Biochemist: What surface of the target, an acetyltransferase from the Terrabacteria group, does this 77-residue minibinder cover?

Target: MLYLKELNIEDSLKEYEFLTTIKTENGFYNAYESINYNHFIHTVIPERMDASKGIVKESTHVPDTYFFLWKDETIIGLFKVRHHLNDILRIGAGHIGYAILKTHRSKGYAKEGLRLAIEKLKNIPSFEGDEIYLSCLKSNIPSFKTMLANGGYIHHEDTETYYVRIPVKK

Starting binder: MELDVRVLRLAKVIRVIPDEDDREELYIYEVLVDGKRYFLFVAYRNGEIIQAYIGLDINDPGESDIDDVEEVLKVVQ

The two are predicted to dock like this:
Amino acid sequence: MLYLKELNIEDSLKEYEFLTTIKTENGFYNAYESINYNHFIHTVIPERMDASKGIVKESTHVPDTYFFLWKDETIIGLFKVRHHLNDILRIGAGHIGYAILKTHRSKGYAKEGLRLAIEKLKNIPSFEGDEIYLSCLKSNIPSFKTMLANGGYIHHEDTETYYVRIPVKK
Amino acid sequence: MELDVRVLRLAKVIRVIPDEDDREELYIYEVLVDGKRYFLFVAYRNGEIIQAYIGLDINDPGESDIDDVEEVLKVVQ
Repeated sequence: MLYLKELNIEDSLKEYEFLTTIKTENGFYNAYESINYNHFIHTVIPERMDASKGIVKESTHVPDTYFFLWKDETIIGLFKVRHHLNDILRIGAGHIGYAILKTHRSKGYAKEGLRLAIEKLKNIPSFEGDEIYLSCLKSNIPSFKTMLANGGYIHHEDTETYYVRIPVKK
Repeated sequence: MELDVRVLRLAKVIRVIPDEDDREELYIYEVLVDGKRYFLFVAYRNGEIIQAYIGLDINDPGESDIDDVEEVLKVVQ
């Protein structure tokens, strides 16, 4: 029913429709908000698949995977999963950022999606340590509750943001 | 070539103590580079820069089209 599926060429039309629908908001950045379909299939999908395999353009970029959250045949969310952290990510944004379609929010889908994303990350060979690092705006109460429901705690904060960690078992 | 870089504001400072002997900070500046808006991320450990890079969003340090981070970094040194 609910499952994560890595960005791929076979589902490119549904992926494109999702990416051009979801907005940069609530602390989630959508790099592909205004992309055209030809550029998506020709450039973005190959680059994203390379990044998921650890093939990145700059040595300072970390490998990451876009996992779409599917409910049956429909994409309802996106989980961006970094395989490990650099110093900037460790202090700030962390491993996982996500967004759920507005029409599908407040139905427990983010909680289950995050649980699934944590399981994916735990199984990535380059993942290190015993905690998942995340952040959310203090004003984003649903996201904060989702992180707490998955076992998160506030590690540190600034004026606008909670920096959350979720302990995990190997 | 030369970049026209200007700091608009210091948007955020994040401070953390990863262990007893270390203090880490992340400074995030909103900058203009040749008239286009970016965020410059500068990480410090015990007062020394340990990483810097440039992104398009304050909450997600994704890729940008700026290759010369060192040139942009000069404006805050």

Structural biologist: The binder's strands lie across a helical stretch of the target that takes in D87, I88, R90 and I91, and reach the target's D158 and Y163. A binder loop meets the target's Y29, K80 and R82. The structures are computed, and every effect on binding is a judgment from the modelled interface, with nothing measured.

Biochemist: Is R15L/A43M better, worse or the same as the starting design, our first template?

Structural biologist: Far worse, by prediction. Position 15 on the first strand only grazes the target's H156 either way. On the third strand, methionine presses against the target's I88 and I91, which alanine merely brushes. Crowding is plausible, but the mutations can't be separated.

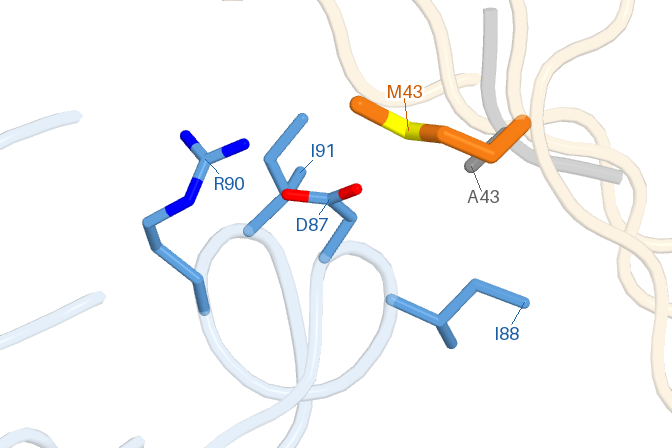
A43M beside the target's D87, I88, R90 and I91, with the old side chain gray, the new one orange and target residues blue. Throughout, dashed lines are the polar contacts of just the one model drawn; the description keeps to bonds found in a majority of the models.

Biochemist: Is I50Y/N59S predicted to bind more strongly?

Structural biologist: No, much more weakly. On the fourth strand, tyrosine keeps isoleucine's contact with the target's D87 and adds a hydrogen bond to R90. In the loop, serine loosens asparagine's hold on the target's G27. The binder's Q51 also loses its bond to the target's I88 backbone. Either mutation could be responsible.

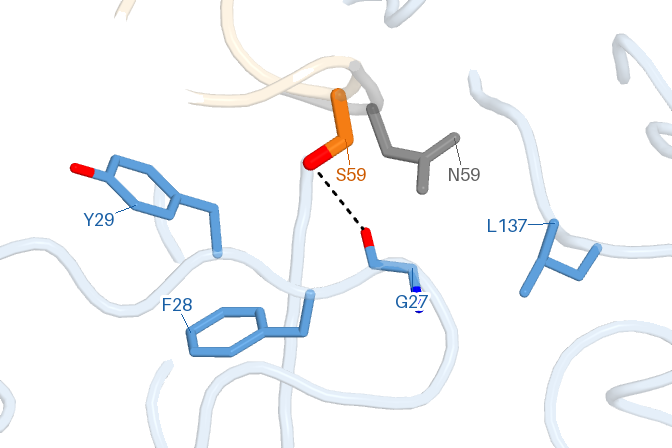
N59S near the target's G27, F28 and Y29.

Biochemist: Is Q51K/A52K likely to harm binding?

Structural biologist: Yes, likely harmful. The binder's Q51 lies against the target's N86, D87 and I88, hydrogen bonding to the backbone there. Lysine retains only the I88 contact, and its new neighbour K52 hardly reaches the target. Adjacent positive charges may suit this strand poorly.

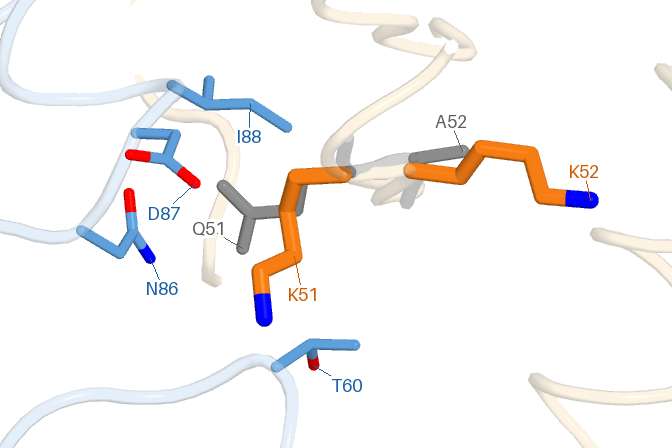
Q51K/A52K with the target's T60, N86, D87 and I88.

Biochemist: How does R45N/Q51N compare with the template?

Structural biologist: It is predicted to be worse. The third-strand R45 forms a salt bridge with the target's D87, though it sits near the like-charged R90; asparagine makes no lasting contact. N51, shorter than glutamine, touches only D87 and misses the backbone bonds. I can't apportion the loss.

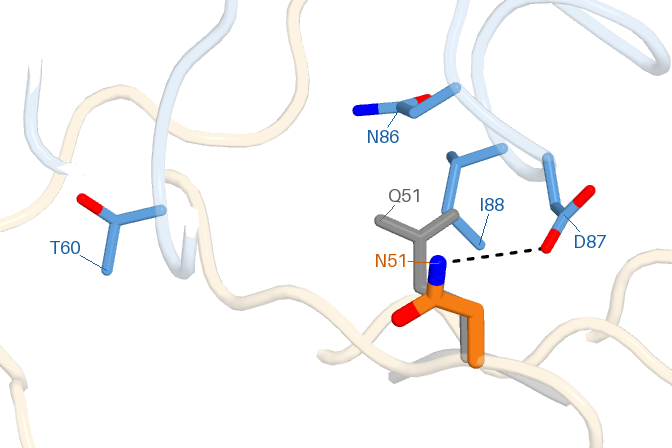
Q51N with the target's N86, D87 and I88.

Biochemist: Should P61I bind more strongly?

Structural biologist: No, it appears far weaker in the model. Both residues rest on the target's L89, so contacts don't explain it. Proline restricts the backbone, and may hold this binder loop in shape.

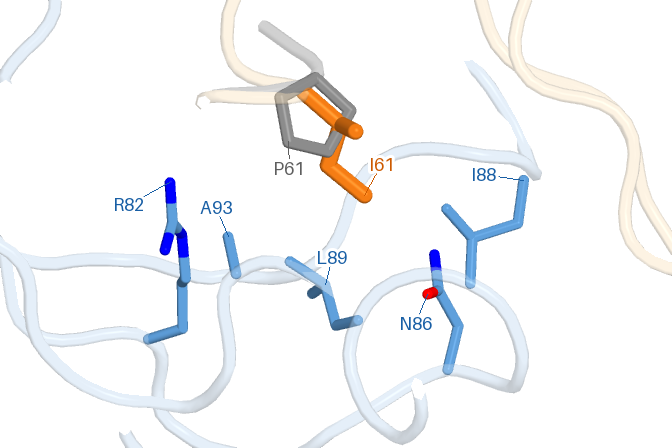
P61I near the target's R82, I88 and L89.

Biochemist: Would D60L hurt?

Structural biologist: Yes, the predicted harm is large. This loop aspartate leans on the target's Y29 and pairs with its K80 and R82. Leucine keeps the ring contact but offers those positive charges no partner, which probably explains the drop.

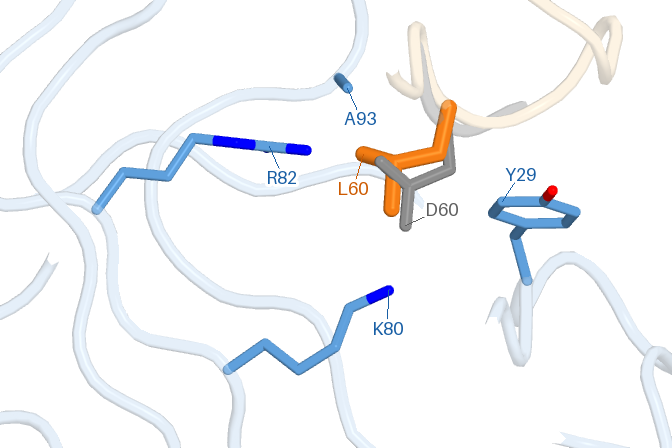
D60L facing the target's Y29, K80 and R82.

Biochemist: Is I14K better, worse or the same?

Structural biologist: Much worse, as modelled. The first-strand isoleucine fits against the target's I91 and Y163, and lysine keeps only Y163. A charged tip presumably suits this hydrophobic patch badly, even though the binder's K12 gains a salt bridge to the target's E160.

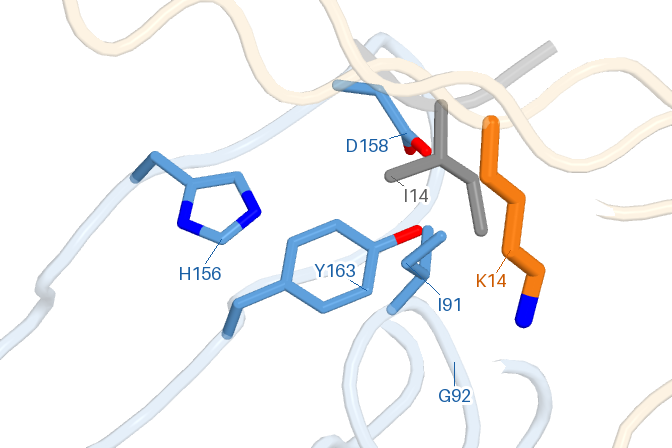
I14K beside the target's I91 and Y163.

Biochemist: Is Q51M/D60I predicted to bind more tightly?

Structural biologist: No, more weakly. Methionine covers glutamine's patch plus the target's T60, without the hydrogen bonds. Isoleucine stays on the target's Y29 but gives up the salt bridges to K80 and R82. Given D60L, I suspect the missing charge, though it isn't isolated here.

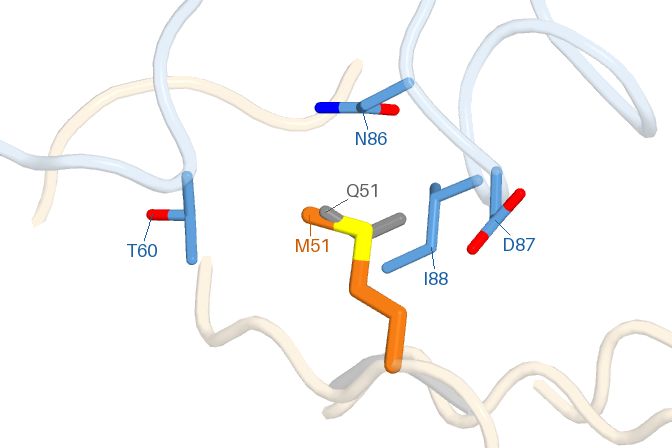
Q51M with the target's T60, N86, D87 and I88.

Biochemist: Is Y27H likely to be harmful?

Structural biologist: No, likely beneficial, and it becomes the template. Neither tyrosine nor histidine at this second-strand position keeps any contact with the target, so the interface offers no explanation. An effect through the binder's own fold is possible.

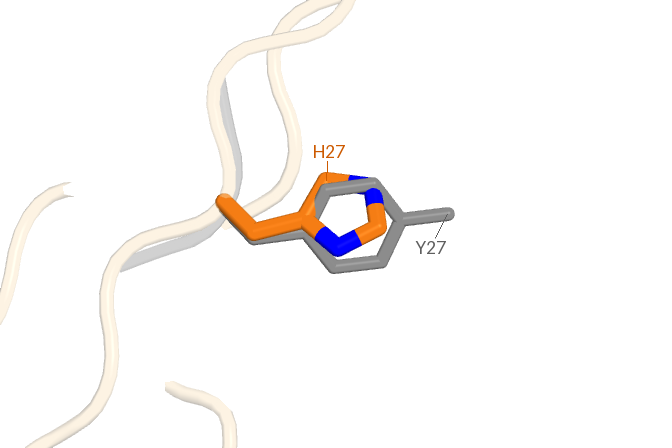
Y27H, with no target residue close enough to draw.

Biochemist: Where does D57H stand against the new template?

Structural biologist: About the same in the prediction, so it isn't kept. Aspartate and histidine both lie against the target's Y29, suggesting that this loop position doesn't need a negative charge.

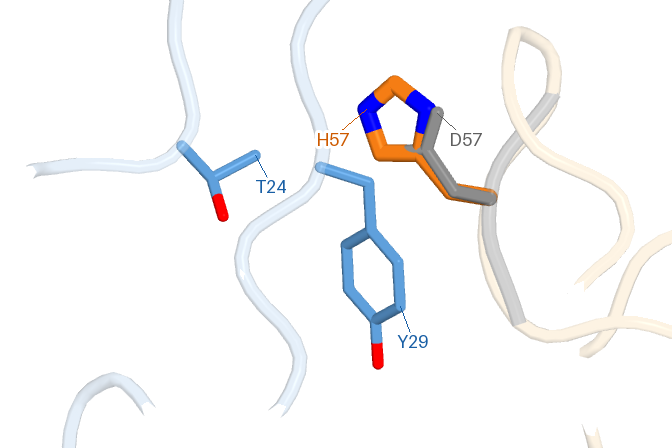
D57H near the target's T24 and Y29.

Biochemist: Is A43V expected to strengthen binding?

Structural biologist: No, to weaken it. Where alanine skims the target's I88 and I91, valine pushes against them and D87, and the binder's R45 loses its salt bridge to D87. Together with the methionine variant, this suggests there is little spare room here.

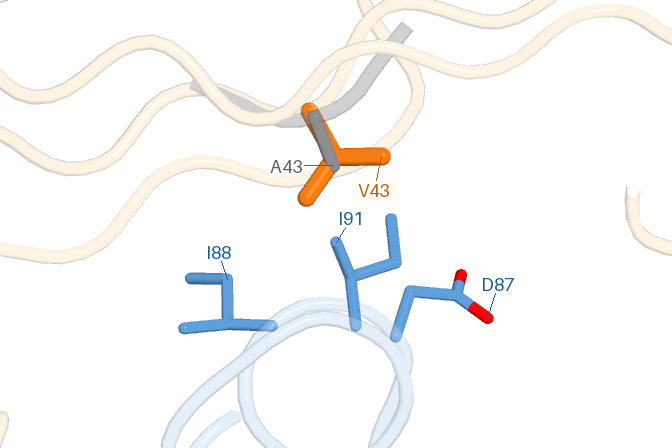
A43V against the target's D87, I88 and I91.

Biochemist: Is E24Q/L56V likely to do damage?

Structural biologist: No, likely neutral, and the template stays. On the second strand, glutamine trades glutamate's salt bridge with the target's R90 for a hydrogen bond and leaves I91. In the loop, valine sits closer to the target's Y29 than leucine does. The binder's R45 again parts from the target's D87. These salt bridges may be dispensable, or gains may offset losses.

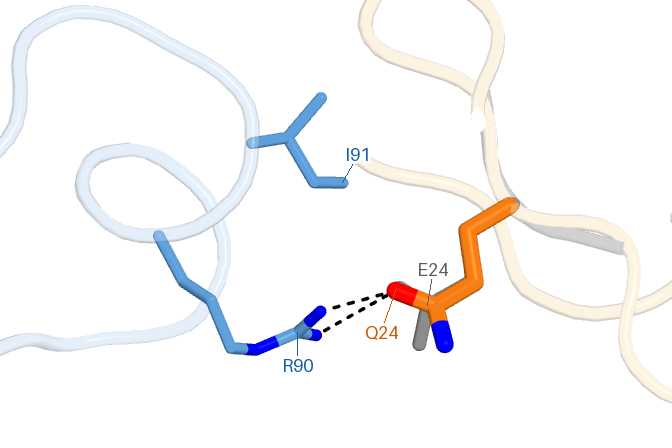
E24Q beside the target's R90 and I91.

Biochemist: Is K12G/L26K better, worse or the same?

Structural biologist: Predicted to be far worse, and the binder can't be placed reliably. In the template, the first-strand K12 pairs with the target's D158 and hydrogen bonds to T161, while the second-strand L26 nestles against I88 and I91. Removing the first side chain or charging the second could each be costly.

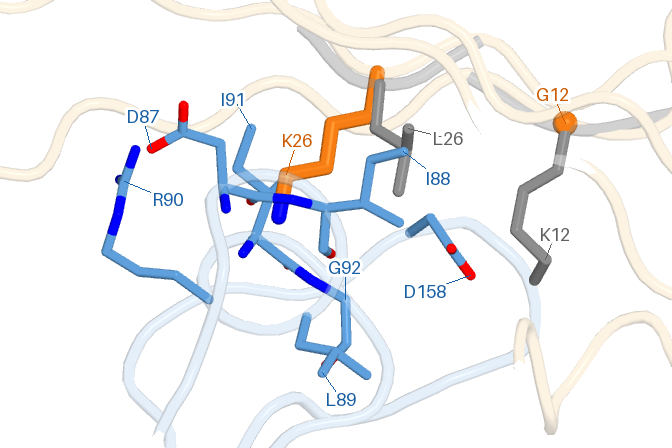
K12G/L26K laid onto the earlier design's pose, near the target's I88, I91 and D158.

Biochemist: Does F41W look like a stronger binder?

Structural biologist: No, the prediction is weaker. Either ring on the third strand contacts the target's I88, so no lost contact accounts for it. The larger indole may simply fit less well.

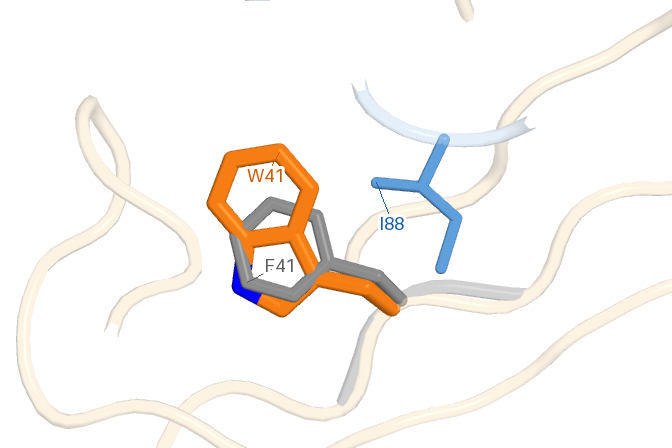
F41W against the target's I88.

Biochemist: Would Y53D/D57H be harmful?

Structural biologist: No, likely beneficial, and both mutations enter the template. The fourth-strand tyrosine, which in the outgoing template touches the target's T60 and hydrogen bonds to H61, gives way to an aspartate that scarcely meets the target. H57 now reaches the target's G27 as well as Y29, and the binder's N59 gains hydrogen bonds to the target's G27 and R82. D57H alone appears neutral, so I infer that Y53D, alone or with it, lets the loop settle better.

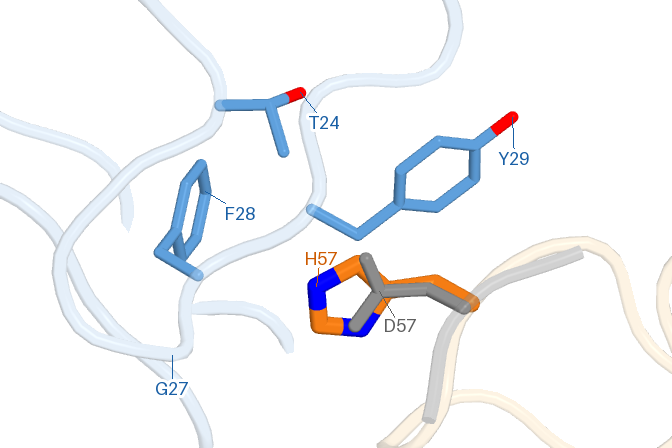
D57H with the target's T24, G27, F28 and Y29.

Biochemist: How does L26W compare with this template?

Structural biologist: Far worse by prediction, with no dependable binding position emerging. Leucine fits against the target's I88 and I91. Tryptophan is hydrophobic too, but probably too bulky for that space.

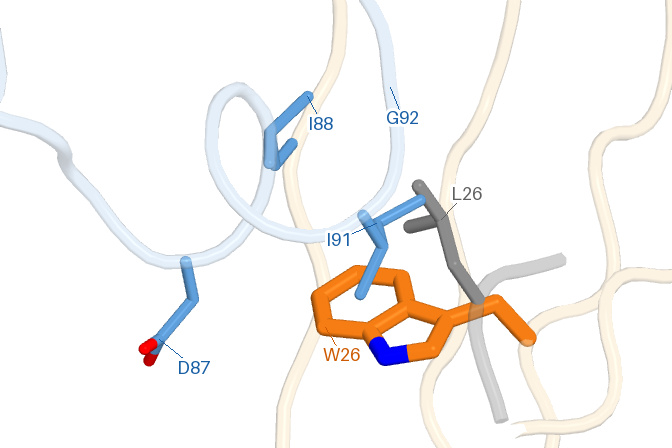
L26W near the target's D87, I88 and I91.

Biochemist: Is Q51A predicted to bind more strongly?

Structural biologist: No, it appears comparable, and glutamine stays. Alanine still touches the target's I88 but loses N86 and the bonds to the D87 and I88 backbone. Those seem dispensable in this template, so the earlier losses involving position 51 may reflect the accompanying mutations or poorly fitting replacements.

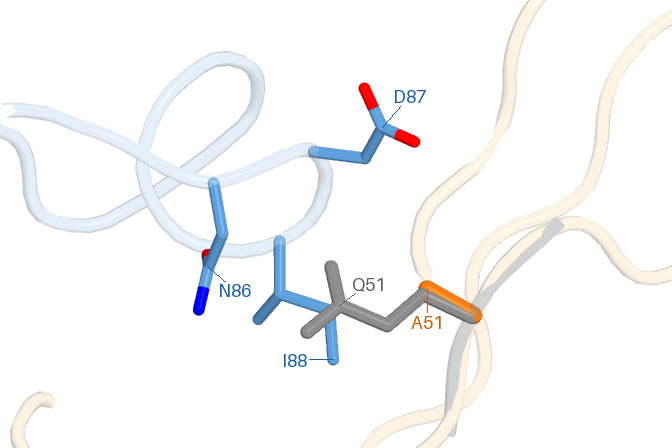
Q51A with the target's N86, D87 and I88.

Biochemist: Is D53Y/D60Q likely to harm binding?

Structural biologist: Yes, likely harmful. The restored tyrosine spreads over the target's S59, T60, H61 and I88 and hydrogen bonds to E58 and N86. Glutamine stays on the target's Y29 but replaces the salt bridges to K80 and R82 with hydrogen bonds, and the binder's N59 lets go of R82. Earlier variants make both mutations suspects, and the added contacts don't compensate.

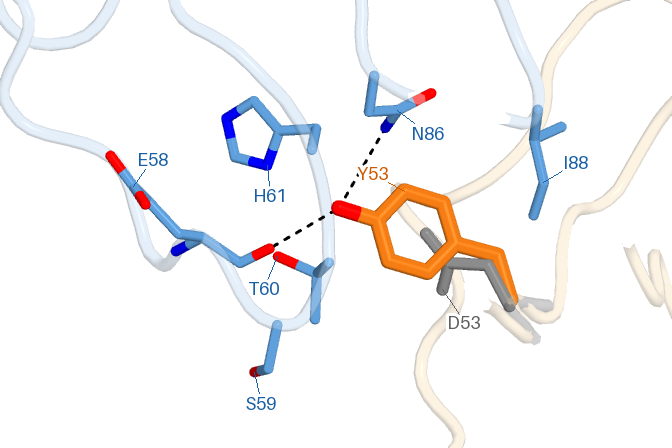
D53Y among the target's E58, S59, T60, H61, N86 and I88.

Biochemist: Which design comes out best overall?

Structural biologist: The one carrying Y27H/Y53D/D57H. It is predicted to bind better than the start, with a confidently modelled interface.

Final binder: MELDVRVLRLAKVIRVIPDEDDREELHIYEVLVDGKRYFLFVAYRNGEIIQADIGLHINDPGESDIDDVEEVLKVVQ

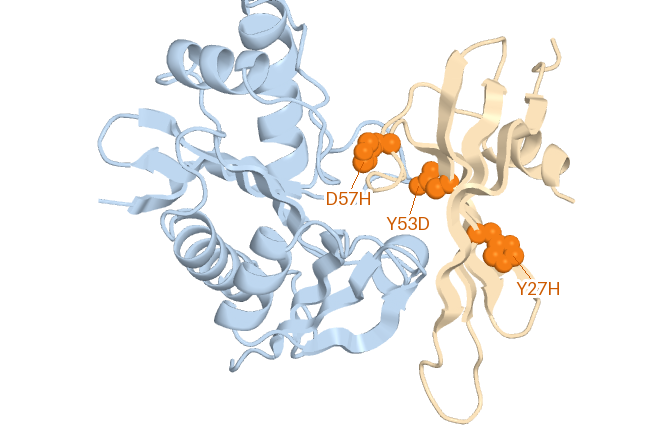
The final complex, with the target pale blue, the binder pale orange and side chains that differ from the start as orange spheres.

Biochemist: So what does this target want from a binder?

Structural biologist: The predictions favor a snug hydrophobic face over the target's I88, I91 and Y163, supplied by the binder's I14, L26 and F41, with a small alanine at 43. In the loop, they favor aspartate at 60 opposite the target's K80 and R82, and proline at 61 against L89. The binder's K12 complements the target's D158 and E160, though its contribution is never isolated.

Histidine at binder position 27 is favored for unclear reasons, as is aspartate at 53 alongside histidine at 57. Position 51 tolerates alanine, and 24 accepts glutamine, at least with L56V. The things to avoid are extra bulk at 26, 41 or 43, a positive charge in the hydrophobic face, and loss of the loop's D60 charge or its proline.